Designing a minibinder for a bacterial polymer-forming cytoskeletal protein

The binder covers a strand near the C-terminal end of its target, along with the neighboring loops and the tail beyond. That target is a polymer-forming cytoskeletal protein from candidate-phyla bacteria, possibly just one domain of it. Every structure here is computed, and binding outcomes are inferred from those structures, never measured.

Target sequence: MALFKKRELLAQVAHAETIVGGGVTLSGKIEAKHNIQINGTFSGEIVAEGDVIVGSDGEVNAPINAKNATIAGTVNGNVNVVNELDILSTGKIFGDISAKTLSVKSGGILSGRSIMHGKIEDQKIVKPTYETE

Starting binder: SSNELVLTLPADDYSLEEVRRVVERAIREGRNVLFRLVDPKGHVADVFLRPAPSGRLALDEYKLYAGFDPEAPNRFRRALARRFGVEFPDQ

Computed backbone of the complex, before any changes:
Amino acid sequence: MALFKKRELLAQVAHAETIVGGGVTLSGKIEAKHNIQINGTFSGEIVAEGDVIVGSDGEVNAPINAKNATIAGTVNGNVNVVNELDILSTGKIFGDISAKTLSVKSGGILSGRSIMHGKIEDQKIVKPTYETE
Amino acid sequence: SSNELVLTLPADDYSLEEVRRVVERAIREGRNVLFRLVDPKGHVADVFLRPAPSGRLALDEYKLYAGFDPEAPNRFRRALARRFGVEFPDQ
Repeated sequence: MALFKKRELLAQVAHAETIVGGGVTLSGKIEAKHNIQINGTFSGEIVAEGDVIVGSDGEVNAPINAKNATIAGTVNGNVNVVNELDILSTGKIFGDISAKTLSVKSGGILSGRSIMHGKIEDQKIVKPTYETE
Repeated sequence: SSNELVLTLPADDYSLEEVRRVVERAIREGRNVLFRLVDPKGHVADVFLRPAPSGRLALDEYKLYAGFDPEAPNRFRRALARRFGVEFPDQ
């Protein structure tokens, strides 16, 4: 299976039990065992055991700790995820990130350091290869 | 899939001429390209390119996997832009 096709097939819409709606301005600390979606302005701290989604109109002025994160809006703060961080074409992160996998779509902005954590099984050194297809 | 080219390269010692051939072929044939960079410890970074209306290739997405040094794929992306005219919107 080609990696281009696999990428496209894995796109998902997350369900969130905690939503900060568009036009809302909220400050504080969100701690949740489930998914969080931010479509408004939030300041403070976000800690989720699930996924965090920052919608295209969302603005987060807070550190984010999550299992996975998808960023289509703006984050001013560090983003620490256990697994995957996905910065979409409209997404902007101003801060350092820590993730097992980082994906950045064309147009996405990451201004800060990246730390890629986690283990990969031992692998042999790979020599250059060419595929005509 | 017949519409993509895949090239796996050592992250620290890749041939620019081999990269050039793949870029030029992709432009000529209207095909997507995946460059997979692999460092000596087996860490991976992927750079996905698509044909652009300009007639060049443009960045579609990049991915970094566990342990990969972000500077190596940054150097690669800069080389693609400077040497092969690959488009990187907003960068």

The 91-residue binder pairs its fourth strand with the target's backbone around L102 to S106. Each variant alters the running best, initially this starting design, and is compared with it.

1. What does Y62L do? The binder's Y62, in strand 4, hydrogen-bonds backbone to backbone with target V104 and rests against it. Prediction: the variant scores far below the running best. No reliable bound arrangement emerges. Leucine retains the backbone groups, so the broad tyrosine ring probably supplies packing that a smaller side chain cannot.

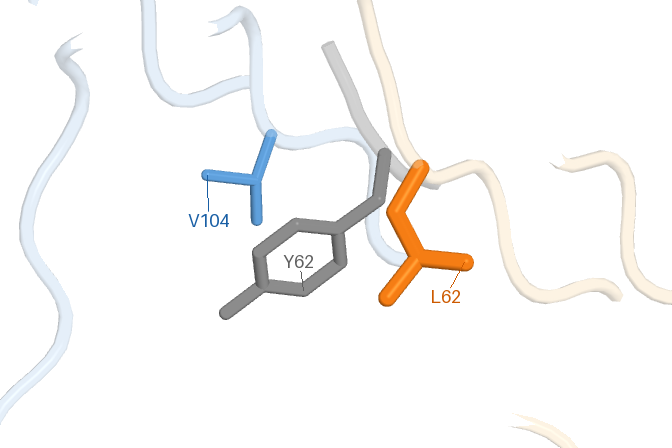
Y62L beside target V104, with the old side chain in gray, the new one in orange and target residues in blue. The close-ups each come from a single predicted structure, whose polar contacts are dashed; the text counts only contacts that most of the models share.

2. How does E61Y fare? Next along the strand, binder E61 lies against target K105 and forms a salt bridge with it, though the target's like-charged D86 is close. Prediction: the calculation disfavors it. Y61 still touches K105, and the salt bridge passes to binder D60, while binder V6 loses its backbone bond to target E131. A charge pair at position 61 seems worth more than relief from D86.

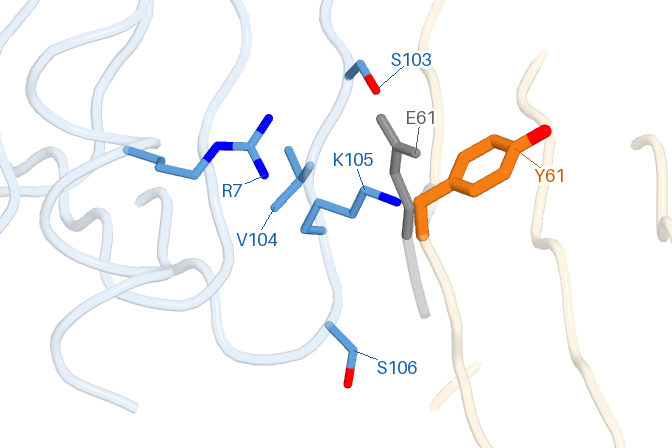
E61Y with target S103, V104, K105 and S106.

3. What about E61N? This replaces the same partner of target K105 with a short, neutral amide. Prediction: the effect is strongly negative. The binder's placement becomes uncertain. Asparagine lacks both the charge of glutamate and the reach of tyrosine, which may explain the larger penalty.

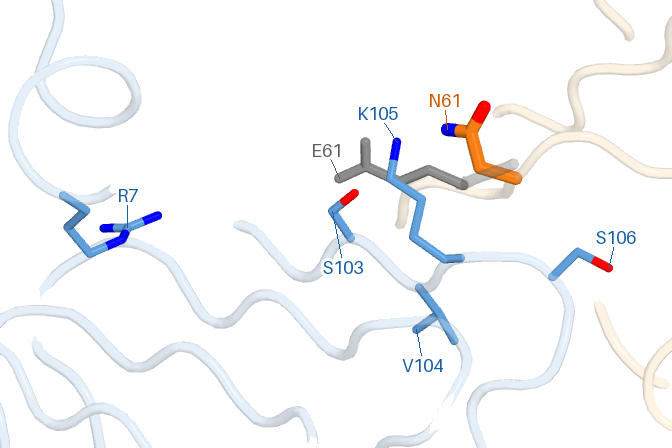
E61N near target S103 through S106.

4. What happens with G67M? Binder G67, in the loop after strand 4, makes a backbone hydrogen bond with target M116. Prediction: binding is greatly reduced, and no dependable complex forms in the model. Glycine permits close approach and unusual backbone angles, either of which a side chain could prevent.

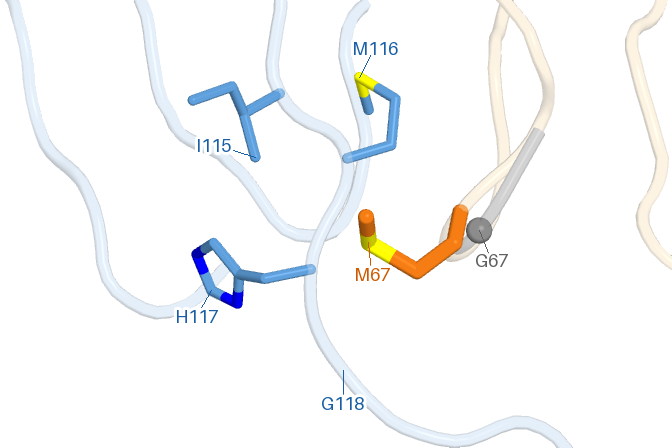
G67M laid onto the earlier design's pose, with target I115, M116, H117 and G118.

5. Where does L64F lead? L64, in the binder's strand 4, bonds to the backbone of target L102 and nestles against L102 and M116. Prediction: it is heavily disfavored. The model cannot settle on an interface. Both residues are hydrophobic, so the likely problem is fitting a rigid ring where leucine sits.

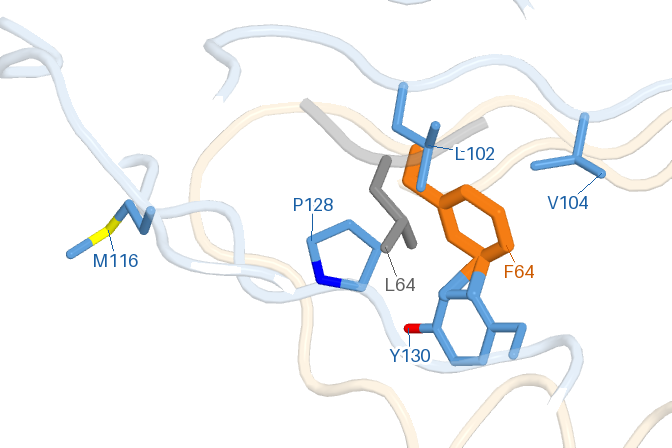
L64F with target L102, V104 and M116.

6. Does L16E matter? L16, in the binder's first helix, has no lasting contact with the target. Prediction: binding improves, and this variant becomes the running best. E16 also stays clear of the target, although binder V44 now meets target Q123. The benefit is presumably indirect, perhaps because glutamate suits the start of a helix.

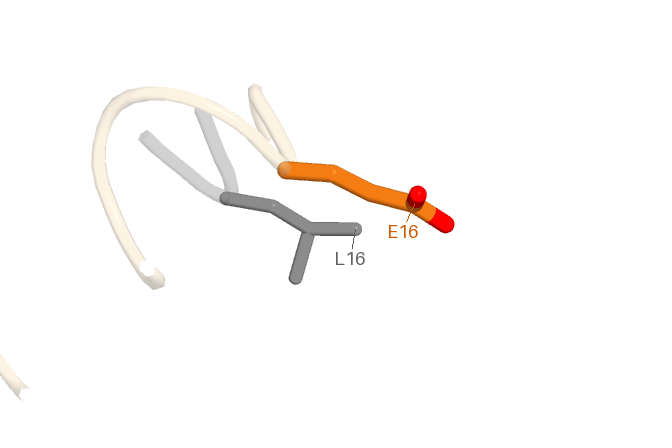
L16E, with no target residue close enough to draw.

7. What comes of R25L/L59Q/G67Y? In the binder, R25 of helix 1 grazes target T132, the backbone of L59 in strand 4 bonds to target S106, and G67 pairs with target M116. Prediction: the trio scores far below the running best, with no trustworthy placement. Losing glycine is a plausible cause, given G67M, but the changes cannot be separated.

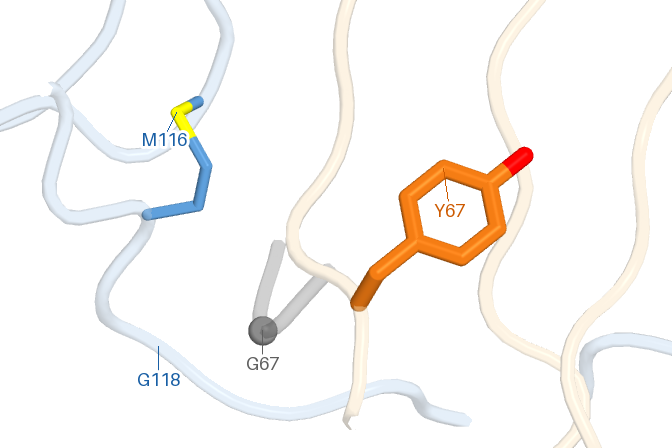
G67Y laid onto the earlier design's pose, beside target M116 and G118.

8. What is the effect of P89L? P89, in the binder's C-terminal loop, only brushes target S106. Prediction: the effect is strongly positive, making this the running best. L89 lightly touches target S106 and G107, the binder shifts position, and its V44 leaves target Q123. Such light contacts hardly explain the gain, though removing proline may free the tail to settle against the target.

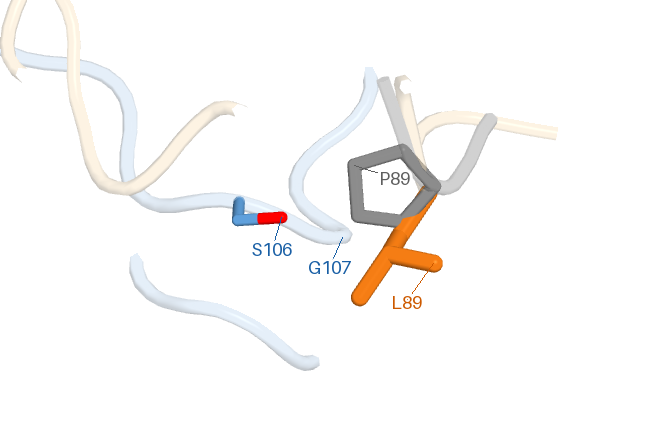
P89L next to target S106 and G107.

9. How does Y62N compare? The binder tyrosine that covers target V104 becomes a small polar residue. Prediction: binding drops sharply. As with leucine, no convincing complex results, again suggesting that the large ring matters.

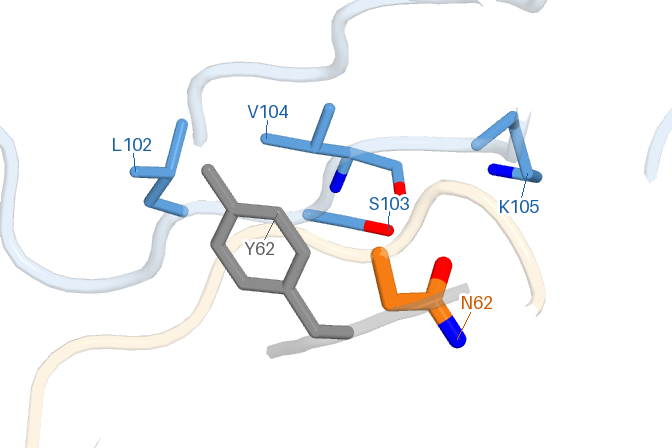
Y62N laid onto the earlier design's pose, with target L102 through K105.

10. What does R36Q/Y62H/F68H bring? Binder R36, in strand 2, bonds to the backbone of target V126 and leans on P128. Binder Y62 covers target V104, and the loop residue F68 skims target M116. Prediction: the calculation strongly disfavors the combination, leaving the binding mode unresolved. This fits the other Y62 replacements, although any of these changes could contribute.

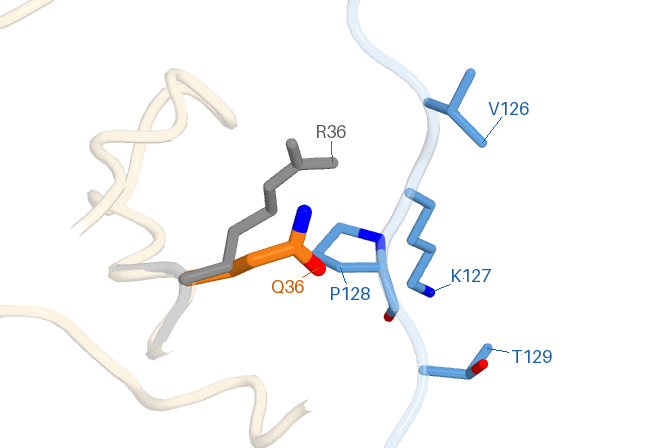
R36Q laid onto the earlier design's pose, with target V126 through T129.

11. Does R31H make a difference? R31, in a binder loop, forms a salt bridge with the target's terminal E133. Prediction: binding is essentially unchanged, so the running best stays. H31 has no persistent contact, while binder E4 and N32 reach target F4, and binder V6 reaches target P128. The bridge may be dispensable, or these contacts may offset its loss.

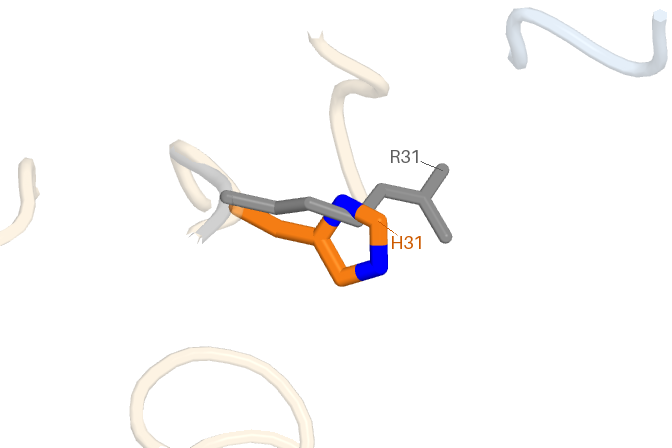
R31H, with the old binder laid onto the new pose and no target residue near enough to draw.

12. What follows from L7A? L7, in the binder's first strand, makes no consistent target contact in the running best. Prediction: the change impairs binding. Yet A7 and binder L9 now touch target Y130, binder T8 pairs with the backbone of target T129, and binder P10 meets target P128. These additions do not explain the decline; leucine may help support the binder's own fold.

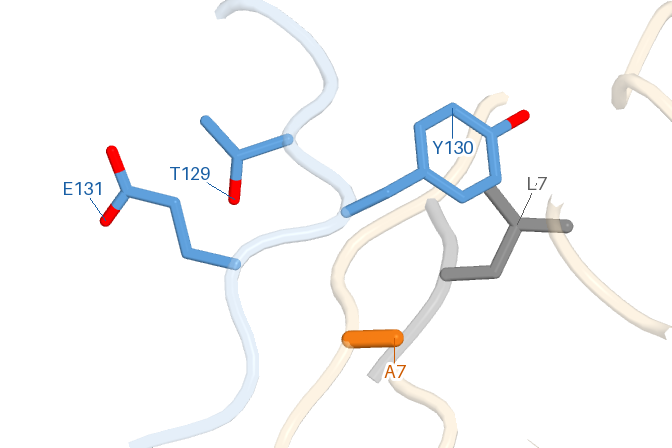
L7A with target T129, Y130 and E131.

13. How is G67E received? An acidic side chain replaces the binder glycine that bonds to the backbone of target M116. Prediction: it scores far below the running best, and the complex is poorly defined. With methionine and glutamate both disfavored, room or backbone shape probably matters more than polarity.

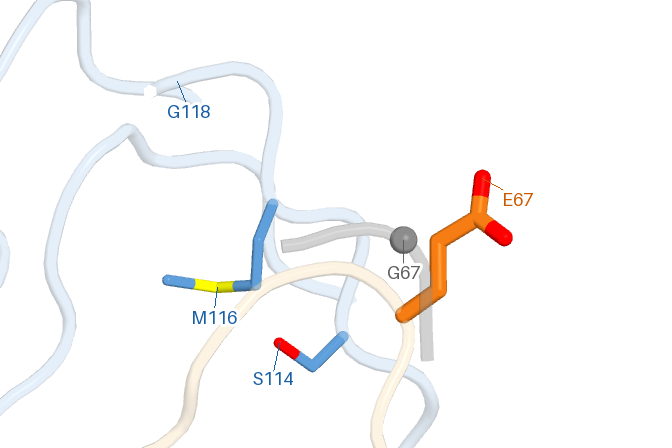
G67E near target S114, M116 and G118.

14. What does E61D do? Binder E61 currently hydrogen-bonds to target S103, besides packing and pairing charges with target K105. Prediction: binding is severely impaired. No clear docking position is found. Aspartate keeps the charge but is one carbon shorter, so alongside the asparagine and tyrosine results, this suggests that reach is crucial.

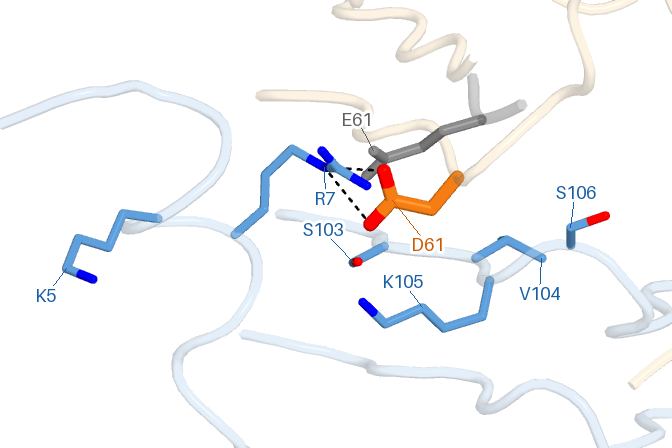
E61D with target S103, K105 and R7.

15. How does S2P/D60L/P73L fare? Binder D60, in strand 4, pairs its backbone with target S106, while S2 near the N terminus and P73 in helix 2 lack stable target contacts. Prediction: the calculation favors this variant, which becomes the running best. L60 keeps the backbone bond, P2 and L73 remain out of contact, and binder R25 gains a salt bridge with target E133. Leucine suits strands better than aspartate and helices better than proline, but no single change can be credited.

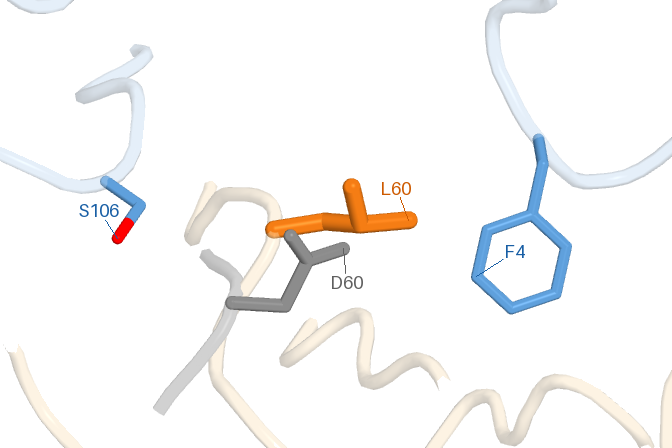
D60L with target S106 and F4.

16. What happens with E4V/A66I/D90Y? Binder E4, in strand 1, has no regular target contact. In the binder's loops, A66 bonds to the backbone of target K100 and sits against G118, while D90 rests on target G107 and I109. Prediction: the effect is strongly negative. The binder shifts, and its R25 loses the bridge to target E133. V4 grazes target T132 and E133, I66 adds packing against K100, and Y90 keeps I109 but leaves G107. Extra bulk may displace the binder, though the individual effects are unknown.

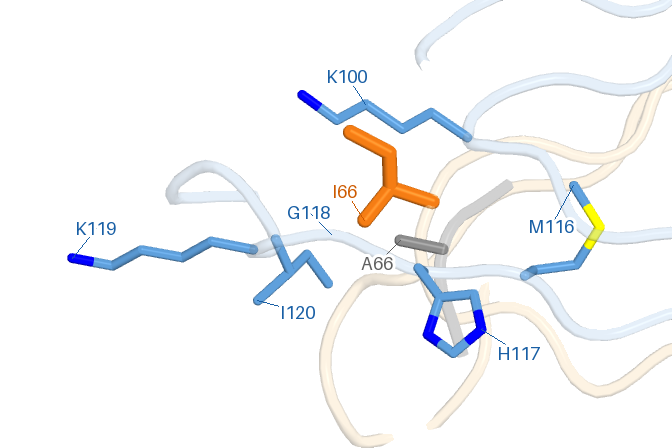
A66I with target K100, M116, G118 and I120.

The overall best is variant 15, which carries S2P/L16E/D60L/P73L/P89L. Its interface is confidently modelled, and its predicted binding is far better than that of the starting design.

Final binder: SPNELVLTLPADDYSEEEVRRVVERAIREGRNVLFRLVDPKGHVADVFLRPAPSGRLALLEYKLYAGFDPEALNRFRRALARRFGVEFLDQ

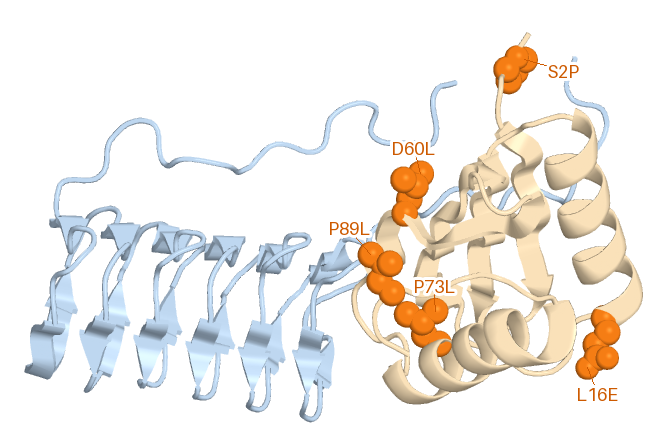
The final complex, with the target pale blue, the binder pale orange and side chains that differ from the start as orange spheres.

What does this target want? The predictions favor a binder whose residues 59 to 67 run along the target's backbone, bonding to K100, L102, V104, S106 and M116. On the binder, they favor a long acidic glutamate at 61 for target K105, tyrosine at 62 over V104, leucine at 64 against L102 and M116, and glycine at 67. Leucine is preferred to proline at binder position 89, beside target S106 and G107. Away from direct contact, the calculations favor glutamate over leucine at binder position 16 and leucine over alanine at 7.

The changes to avoid, by these predictions, are shortening or neutralizing binder residue 61, shrinking 62, putting a ring at 64 and adding a side chain at 67. Extra contacts with the target's tail do not by themselves improve predicted binding.